# Side-chain changes in an antibody Fv designed against a bacterial tributyrin esterase

Target esterase: MVYVHSYYDYILEVYDYVHQILPLSNKREDNYIAGRSMGGYGTIKFALTQSQLFSKAAMLSAVFDVSMIGQYEWYDFSPQSVVGDANHIAGTQFDPYYLVEQVVDQHKDLPQLYIKCGTEDELYQGNIDFIQFLNLKEVPYHFKESTGVHDYAYWDKAIKEVIEEFTA

Starting Fv: VH: EVKLQESGGGLVQPGGSLKLSCATSGFEFRSSHMYWVRQTPEKRLEWVAYIHYYINITYYPDTVKGRFTISRDNAKNTLYLQMSRLKSEDTAMYYCARLDDYYNIAYWGQGTTVTVSS VL: DIVLTQSPSSLSASLGDTITITCHASQNVKKFLSWYQQKPGNIPKLLIYKASKLQTGVPSRFSGSGSGTGFTLTISSLQPEDIATYYCQQRNGVTVTFGGGTKLEIK

Here is the predicted structure of the unmutated complex.
Amino acid sequence: MVYVHSYYDYILEVYDYVHQILPLSNKREDNYIAGRSMGGYGTIKFALTQSQLFSKAAMLSAVFDVSMIGQYEWYDFSPQSVVGDANHIAGTQFDPYYLVEQVVDQHKDLPQLYIKCGTEDELYQGNIDFIQFLNLKEVPYHFKESTGVHDYAYWDKAIKEVIEEFTA
Amino acid sequence: EVKLQESGGGLVQPGGSLKLSCATSGFEFRSSHMYWVRQTPEKRLEWVAYIHYYINITYYPDTVKGRFTISRDNAKNTLYLQMSRLKSEDTAMYYCARLDDYYNIAYWGQGTTVTVSS
Amino acid sequence: DIVLTQSPSSLSASLGDTITITCHASQNVKKFLSWYQQKPGNIPKLLIYKASKLQTGVPSRFSGSGSGTGFTLTISSLQPEDIATYYCQQRNGVTVTFGGGTKLEIK
């Protein structure tokens, strides 16, 4: 889930608040995160920057390639509202490729990464390229593809598979 | 304004090597996926190399794999194609191209001619 | 490699005509097919992507259709500036192949 300006900080505030109010486990192994499309972009950012909070992360039809953020619309959100100036995000804290390098260089413990994308989704190539990069950096992941487009029918199936994989 | 300007073409003998350059301006090069596409004298269009915006993710068709190497210098906003073991079949106009947000080859340079002949 | 076969290879038509160019793919390319126009002496120009989506700035008399293995470019109300060679192009990820081209002449 991603909001205009400082979405990252807002999610951290929600996480802290929920753990103060509810009798939830603070154990890393008991906390998971998942998201789709631009929410998948948020999920990979959290997985790579707040790796101590979550043991498993699922990115469903996610945006990994920051050059493609400008083509995506979701519930009337604009790309500028998510990352500001999309032309200046490559190689920054907004770029999942850069964040992977930081995590590897700093020897951080990563959550288990689960990646799913439909083969007819325009984001499919971005997922394949990111996976190839994870392979080059020797970062483990689980990847499963199937036929599908960028729609709720695909995501309904994908989230059910993720829940099964998370609890297996 | 997006500008792509190729250079480095010329006449080379079979088995020779040549390095093409593509100077870019008017867009953020380091965020851009880039292609080399060639057009043969018979007017056929052929993709010859692709490079991802970040690092070391490259693809080639079998016809040039192992002989051609695409690379980029983000500090100089410049794309390269290193060609080696050139064959007469490599004679073509070589275009530098940029992908748009939908993975279309939407922005083309004017091309540089490579002629491989004895 | 996915082979694209364009038909016809050349075509002569009158101003104002509606013409159709076909592109057949040797394998299922879903909707990842584009059409390019190359006027004499010029670089290729993208017309249509994703089988039927019109590129910005392209006149609405151009249209595309199809999916899987069969695709069609249609040009209605043919104009003098439409003299060009037309290419289909498929992509499988970032790897692409082009059709052999269709040369359009106006009589």
């Amino acid at each position: 889930m991603v909001y205009v300006h400082s979405y990252y900080d807002y999610i951290l505030e929600v996480y802290d608040y929920v753990h103060q109010i509810l009798p939830l486990s603070n154990k890393r192994e008991d906390n998971y995160i998942a998201g789709r499309s631009m929410g998948g972009y948020g999920t990979i950012k959290f997985a790579l920057t707040q790796s101590q909070l979550f043991s498993k992360a699922a990115m469903l039809s996610a945006v990994f390639d920051v050059s493609m953020i400008g083509q995506y619309e979701w519930y009337d959100f604009s790309p500028q509202s998510v990352v500001g100036d999309a032309n200046h995000i490559a190689g920054t804290q907004f770029d999942p490729y850069y964040l992977v390098e930081q995590v590897v260089d700093q020897h951080k413990d990563l959550p288990q990464l689960y990646i799913k994308c439909g083969t007819e989704d325009e984001l499919y190539q971005g997922n394949i390229d990111f996976i190839q990069f994870l392979n080059l950096k020797e970062v483990p992941y689980h990847f499963k593809e199937s036929t599908g487009v960028h729609d709720y029918a695909y995501w309904d199936k994908a989230i059910k598979e993720v829940i099964e994989e998370f609890t297996a | 304004e997006v500008k792509l300007q190729e250079s480095g073409g010329g006449l080379v003998q079979p088995g020779g090597s040549l390095k093409l350059s593509c100077a870019t301006s008017g867009f953020e090069f380091r965020s851009s996926h880039m292609y080399w596409v060639r057009q043969t004298p018979e007017k056929r269009l052929e993709w010859v190399a692709y490079i991802h915006y970040y690092i070391n993710i490259t693809y080639y068709p079998d016809t040039v794999k192992g002989r051609f190497t695409i690379s980029r210098d983000n500090a100089k906003n410049t794309l390269y194609l290193q060609m080696s073991r050139l064959k007469s079949e490599d004679t073509a106009m070589y275009y530098c191209a940029r992908l748009d947000d939908y993975y279309n080859i939407a922005y083309w340079g004017q091309g540089t001619t490579v002629t491989v002949s004895s | 490699d996915i082979v694209l076969t364009q038909s016809p290879s050349s075509l002569s038509a009158s101003l104002g005509d509606t013409i159709t160019i076909t592109c057949h793919a040797s394998q299922n390319v879903k909707k990842f097919l584009s059409w390019y126009q190359q006027k004499p002496g010029n670089i290729p120009k993208l017309l249509i992507y994703k089988a039927s989506k019109l590129q910005t700035g392209v006149p609405s008399r151009f249209s595309g259709s199809g999916s899987g293995t069969g695709f069609t470019l249609t040009i209605s109300s043919l104009q003098p500036e439409d003299i060009a060679t037309y290419y289909c192009q498929q992509r499988n990820g970032v790897t692409v192949t082009f059709g052999g081209g269709t040369k359009l002449e106006i009589k």

The site was largely helical and rich in acidic and amide side chains. The heavy-chain loops covered target Asp65, Asn87, Asp95, Tyr97 and Glu101, while the light chain lay against target Glu120, Glu122 and Gln125. Numbering is sequential along each chain.

All structures and binding outcomes here were computed, not measured. Each variant was compared with its parent, the best design up to that point.

## 1. Heavy-chain Ser31 and Tyr53

Tryptophan in place of heavy-chain Ser31, with methionine in place of Tyr53, was predicted to weaken binding greatly. Ser31 had only grazed the target, whereas Tyr53 had lain against target Asp65, Val66, Ala90 and Tyr97 and hydrogen-bonded to Asp95. The variant could not be placed reliably, so added bulk and the lost tyrosine were both possible causes.

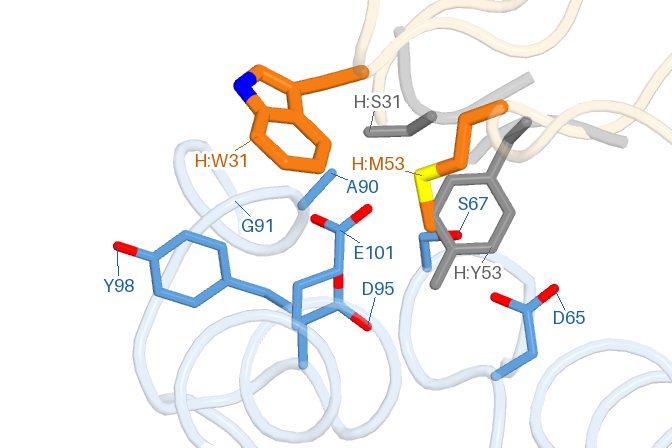
Heavy-chain methionine in place of Tyr53 and tryptophan in place of Ser31 near target Asp65, Ala90 and Asp95, with old side chains gray, new ones orange and target residues blue. Each close-up shows one of several predicted models, with close polar atoms joined by dashes; the text goes by what most predictions agree on, which may be fewer bonds.

## 2. Heavy-chain Tyr54 and Tyr102

With leucine in place of heavy-chain Tyr54 and aspartate in place of Tyr102, predicted binding weakened sharply. Tyr54 had sat among target Tyr97, Tyr98 and Phe133 and hydrogen-bonded to Glu101, while Tyr102 had touched target Gln71. No dependable pose emerged, perhaps because aromatic packing was removed and negative charge brought to an acidic surface.

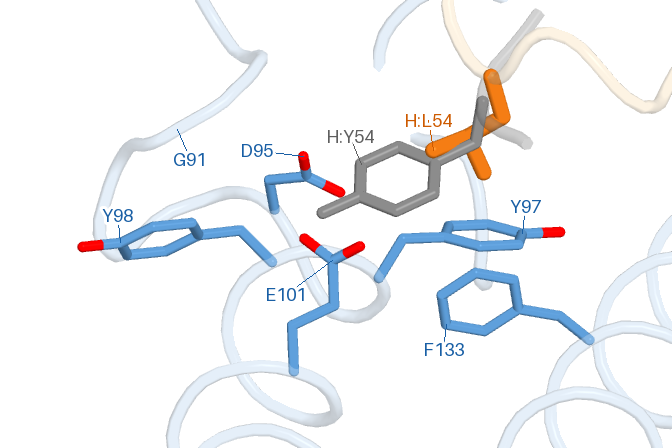
Leucine in place of heavy-chain Tyr54, near target Tyr97, Tyr98 and Glu101.

## 3. Heavy-chain Tyr53 and Tyr59

Leucine in place of heavy-chain Tyr53 and histidine in place of Tyr59 gave far weaker predicted binding. The tyrosines had hydrogen-bonded to target Asp95 and Gln132, respectively. A leucine side chain cannot make such a bond, but the pose was too uncertain to interpret.

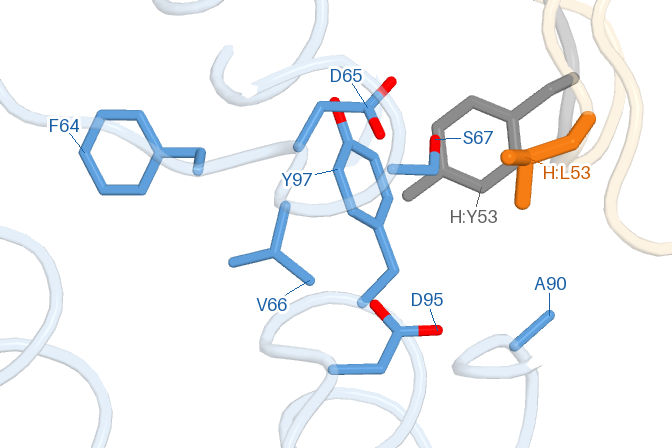
Leucine in place of heavy-chain Tyr53, near target Ala90, Asp95 and Tyr97.

## 4. Heavy-chain Tyr103 and light-chain Val94

Arginine in place of heavy-chain Tyr103 and leucine in place of light-chain Val94 were predicted to weaken binding. Arginine formed salt bridges with target Asp65 and Asp129 but gave up the ring's contact with target Met68. Leucine only brushed target Gln125, where valine had packed. Charge pairing apparently did not repay the looser fit.

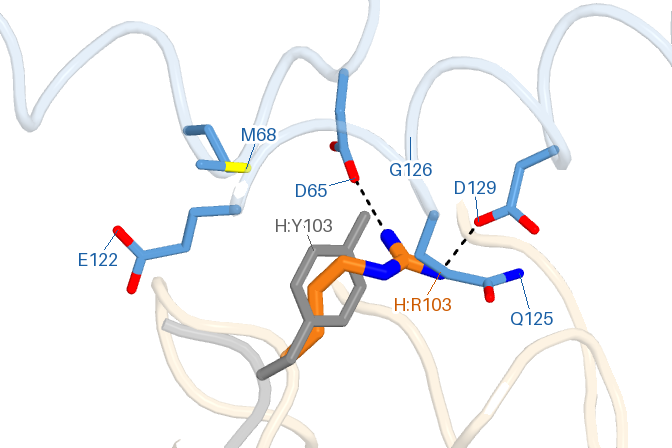
Arginine in place of heavy-chain Tyr103, near target Asp65, Met68 and Asp129.

## 5. Heavy-chain Tyr54 and Ile57

Phenylalanine in place of heavy-chain Tyr54, with valine in place of Ile57, greatly weakened modelled binding. These conservative changes removed the hydroxyl facing target Glu101 and shortened a side chain resting on target Asp129. Without a trustworthy pose, the size of the loss went unexplained.

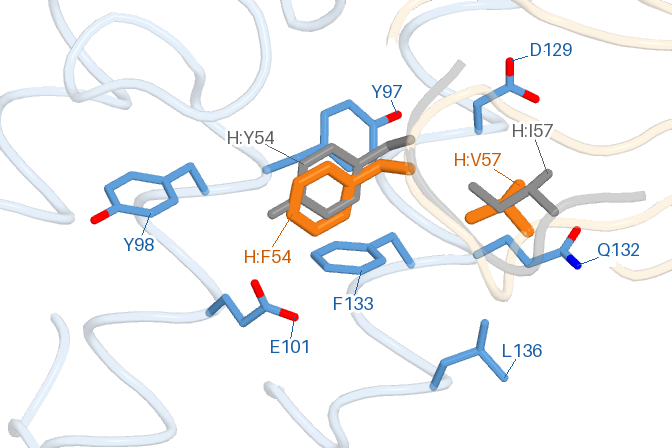
Heavy-chain phenylalanine in place of Tyr54 and valine in place of Ile57, near target Glu101 and Asp129.

## 6. Heavy-chain Tyr103 and light-chain Lys50

Methionine in place of heavy-chain Tyr103 and asparagine in place of light-chain Lys50 were predicted to weaken binding. Methionine reproduced neither the hydrogen bond to target Asp65 nor the packing against Met68 and Gln125, and asparagine lost the salt bridge to target Glu122. The Fv shifted, loosening heavy-chain Tyr53 as well.

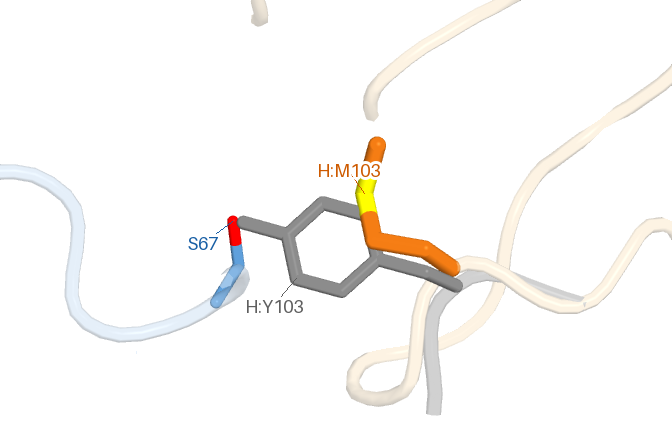
Methionine in place of heavy-chain Tyr103, near target Ser67, with the parent overlaid on the new pose.

## 7. Light-chain Lys30 and Val94

Histidine in place of light-chain Lys30 and serine in place of Val94 were predicted to strengthen binding. Lysine had touched target Glu120, whereas histidine settled against Thr119 and Tyr124. Serine exchanged valine's contact with target Gln125 for backbone and side-chain hydrogen bonds to Gln132, whose amide suits a small polar partner. Either change could have supplied the gain, and both were carried forward.

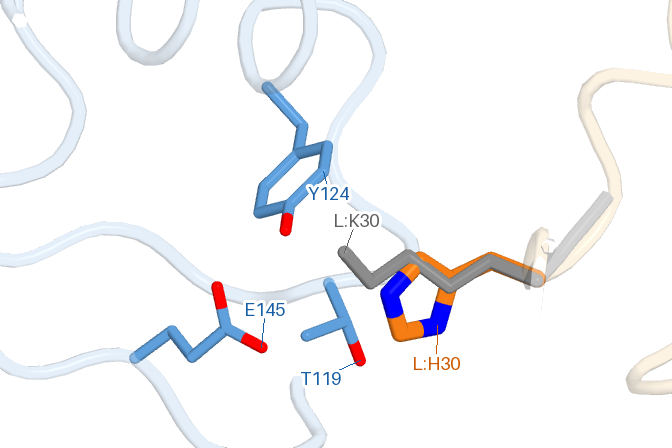
Histidine in place of light-chain Lys30, near target Thr119, Tyr124 and Glu145, with the parent overlaid on the new pose.

## 8. Heavy-chain Ser31 and Asp101

Asparagine in place of heavy-chain Ser31 and glutamate in place of Asp101 left predicted binding about the same. Asparagine skimmed target Ser67, Asn87 and Ala90 as serine had, and the longer acid traded target Met68 for Gln71, apparently an even exchange. Neither change was kept.

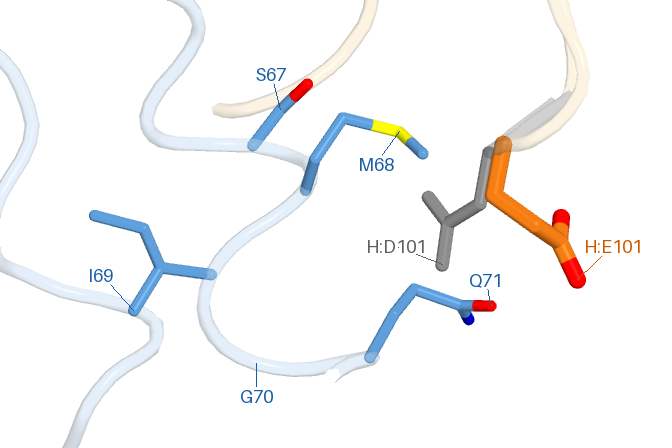
Glutamate in place of heavy-chain Asp101, near target Met68 and Gln71.

## 9. Heavy-chain Tyr54 and light-chain Arg91

With threonine in place of heavy-chain Tyr54 and glutamine in place of light-chain Arg91, binding was predicted to weaken. The short threonine lost the packing against target Gly91 and Tyr98 and the hydrogen bond to Glu101. Neutral glutamine bonded through its backbone to target Gln125 but could not keep arginine's salt bridge to Asp129. Both losses plausibly contributed.

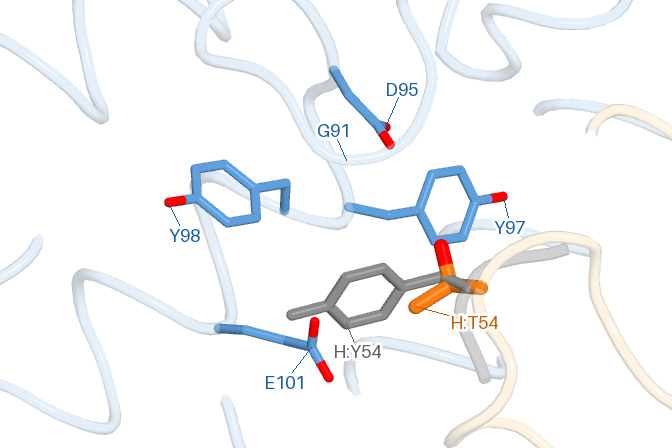
Threonine in place of heavy-chain Tyr54, near target Gly91, Tyr98 and Glu101.

## 10. Heavy-chain Tyr102 and light-chain Ser94

Isoleucine in place of heavy-chain Tyr102 and histidine in place of light-chain Ser94 weakened predicted binding. Position 102 made only marginal contact before and after. Histidine retained a side-chain hydrogen bond to target Gln132, but the backbone bond disappeared, as did heavy-chain Tyr59's packing there, suggesting that the larger residue fitted less well.

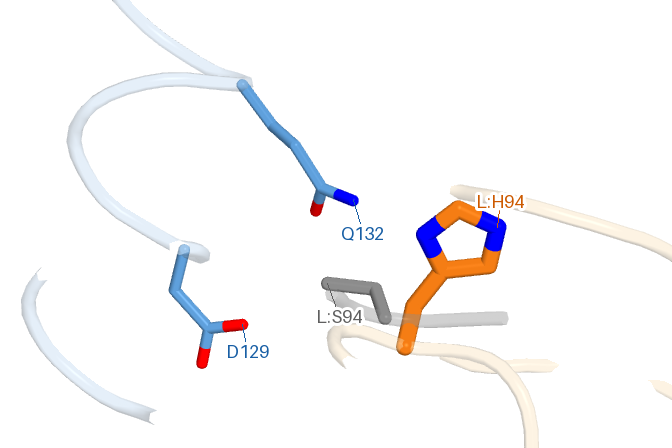
Histidine in place of light-chain Ser94, near target Asp129 and Gln132.

## 11. Heavy-chain Leu99 and Tyr103

Isoleucine in place of heavy-chain Leu99, with histidine in place of Tyr103, was predicted to weaken binding severely. The smaller ring still met target Met68 but lost Gln125, Gly126 and the hydrogen bond to Asp65. Position 99 had no persistent target contact in either form, although a branched isoleucine might have altered the loop's shape.

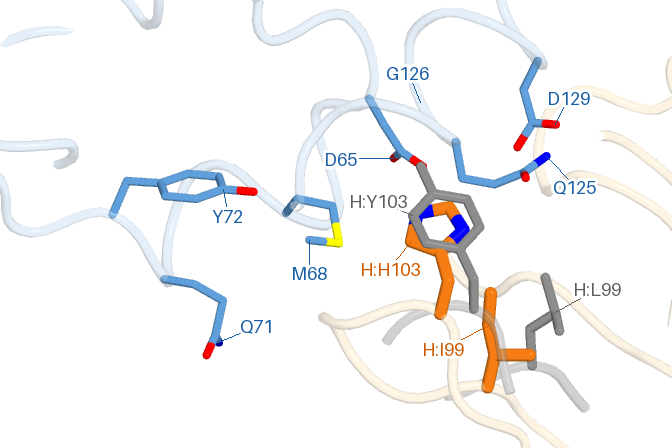
Heavy-chain histidine in place of Tyr103 and isoleucine in place of Leu99, with target Asp65, Met68 and Gln125.

## 12. Heavy-chain Ser31 and light-chain Phe32

With isoleucine in place of heavy-chain Ser31 and tyrosine in place of light-chain Phe32, binding was predicted to strengthen. Isoleucine turned a glancing contact into packing against target Ala86 and Asn87, and neighbouring heavy-chain Arg30 also closed onto Asn87. Tyrosine preserved the ring contacts with target Tyr124 and Gln125 while its hydroxyl bonded to the backbone of Thr119 and Asp121. Both changes entered the parent, their separate contributions unresolved.

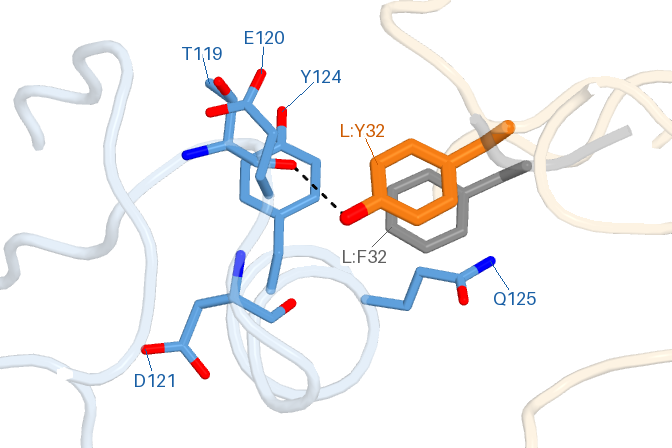
Tyrosine in place of light-chain Phe32, near target Thr119, Asp121 and Tyr124.

## 13. Heavy-chain His33 and light-chain Ser94

Asparagine in place of heavy-chain His33 and leucine in place of light-chain Ser94 gave weaker modelled binding. Histidine's hydrogen bonds to target Asp65 and Ser67 vanished, and leucine lay against target Asp129 and Gln132 without serine's bonds. Nonpolar contact seemed a poor substitute on this polar surface.

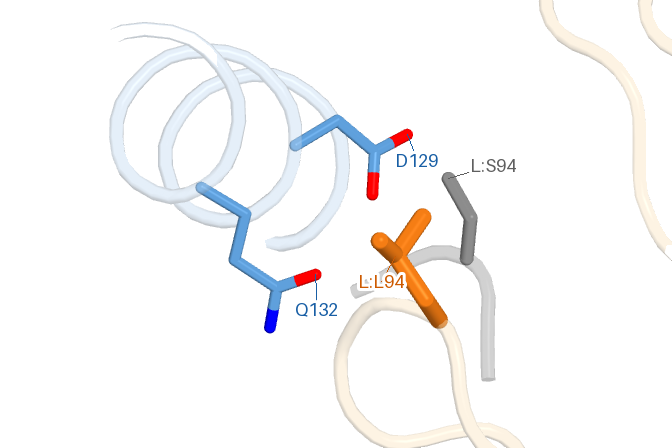
Leucine in place of light-chain Ser94, near target Asp129 and Gln132.

## 14. Heavy-chain His52 and Tyr59

Valine in place of both heavy-chain His52 and Tyr59 left predicted binding essentially unchanged. Their packing against target Tyr97, Gln132 and Leu136 largely disappeared, and heavy-chain Tyr54 lost target Tyr98 and Glu101. New contacts from heavy-chain Tyr53 and Ile55 to target Tyr97 may have compensated. The parent was retained.

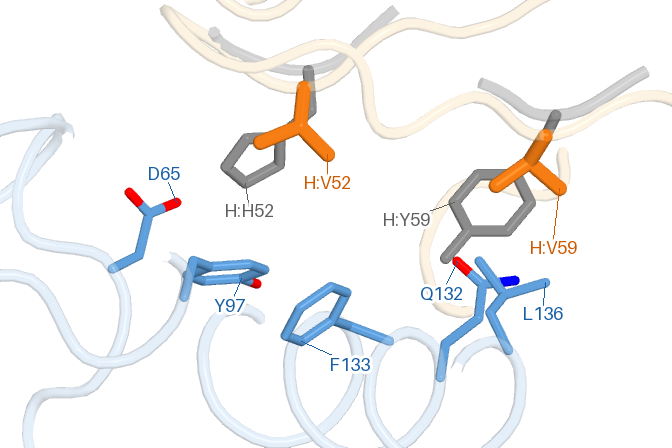
Valines in place of heavy-chain His52 and Tyr59, near target Tyr97, Gln132 and Leu136.

## 15. Heavy-chain Tyr53 and Asn56

Leucine in place of heavy-chain Tyr53 and aspartate in place of Asn56 were predicted to weaken binding greatly. Leucine kept target Ala90 but lost Ser67 and the hydrogen bond to Asp95. The Fv adopted a different pose, with the previously peripheral position 56 forming a salt bridge to target Lys137. Tyr53 may therefore have helped to fix the orientation.

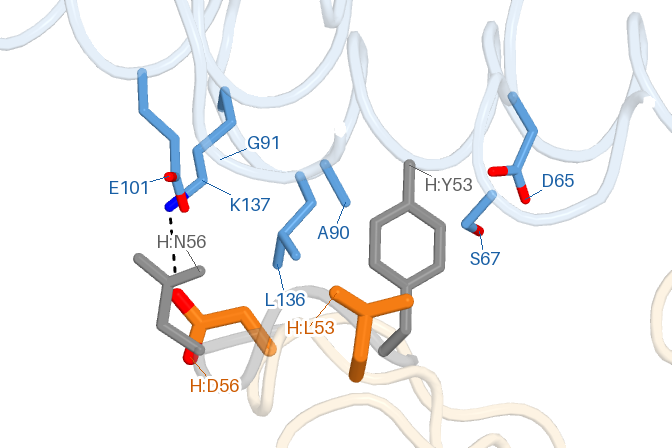
Heavy-chain leucine in place of Tyr53 and aspartate in place of Asn56, with target Ala90, Asp95 and Lys137.

## 16. Light-chain Lys31 and Tyr32

Proline in place of light-chain Lys31, with histidine in place of Tyr32, weakened predicted binding. Proline made fuller contact with target Glu120 than lysine had. Histidine kept the bond to the backbone of target Thr119 but lost Asp121, Tyr124 and Gln125, probably because it could not span the same distance.

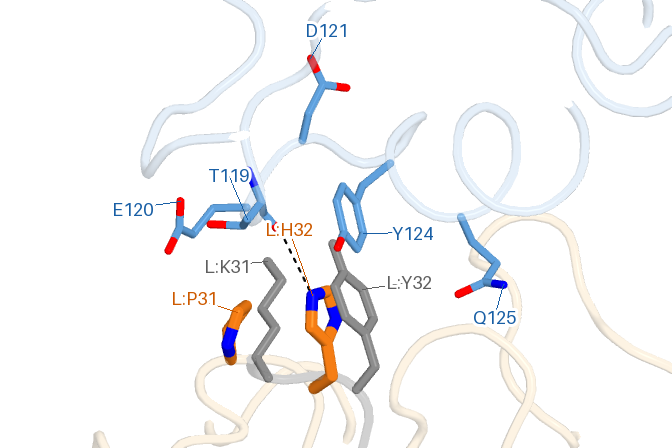
Light-chain histidine in place of Tyr32 and proline in place of Lys31, near target Thr119, Glu120 and Tyr124.

## 17. Heavy-chain Asp101 and light-chain Tyr32

Glycine in place of heavy-chain Asp101 and phenylalanine in place of light-chain Tyr32 were predicted to weaken binding. Glycine gave up the hydrogen bond to target Gln71. Phenylalanine lost the bonds to the target backbone and moved from Tyr124 and Gln125 to Glu120 and Glu122. This was consistent with a useful hydroxyl, although the glycine could also have been responsible.

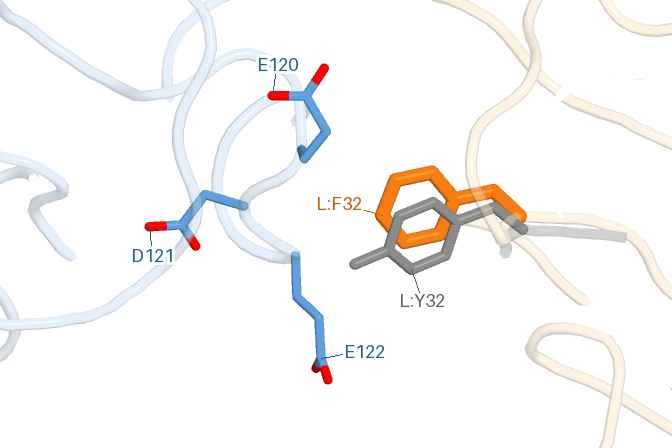
Phenylalanine in place of light-chain Tyr32, near target Glu120, Asp121 and Glu122, with the parent overlaid on the new pose.

## Final design and target preferences

Variant 12 was the best design, with far stronger predicted binding than the starting Fv and a confidently modelled interface. It carried heavy-chain Ile31 and light-chain His30, Tyr32 and Ser94.

Final Fv: VH: EVKLQESGGGLVQPGGSLKLSCATSGFEFRISHMYWVRQTPEKRLEWVAYIHYYINITYYPDTVKGRFTISRDNAKNTLYLQMSRLKSEDTAMYYCARLDDYYNIAYWGQGTTVTVSS VL: DIVLTQSPSSLSASLGDTITITCHASQNVHKYLSWYQQKPGNIPKLLIYKASKLQTGVPSRFSGSGSGTGFTLTISSLQPEDIATYYCQQRNGSTVTFGGGTKLEIK

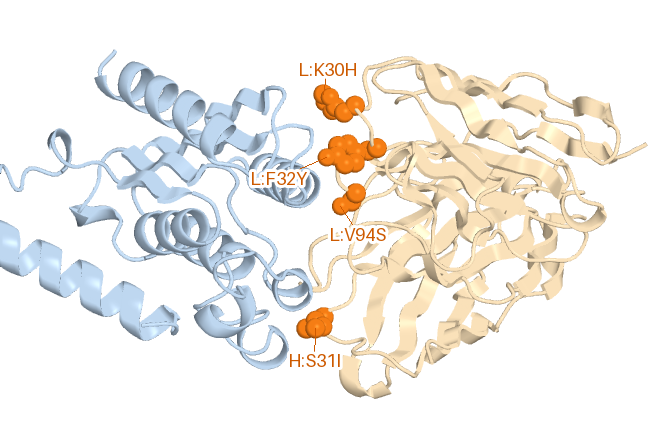
The final complex, with the target pale blue, the Fv pale orange and side chains that differ from the start as orange spheres.

Because changes came in pairs, preferences at single positions remained inferences. On the heavy chain, the predictions favored tyrosines, which combine a broad ring with a hydroxyl: Tyr53 at target Asp95, Tyr54 beside target Tyr98 and Glu101, and Tyr103 across target Met68 and Gln125. They also favored His33 bonding to target Asp65 and Ser67, and a medium-sized nonpolar residue at position 31 against target Ala86 and Asn87.

On the light chain, they favored side chains that fit closely and form polar bonds: His30 with target Tyr124 and Glu145, Tyr32 with the backbone of target Thr119 and Asp121, a small Ser94 with target Gln132, and a positive Arg91 with target Asp129.

Heavy-chain positions 52 and 59 tolerated valine together. The predictions disfavored variants that replaced heavy-chain Tyr53, Tyr54 or Tyr103, enlarged light-chain position 94, or traded ring packing for salt bridges, even on this acidic surface.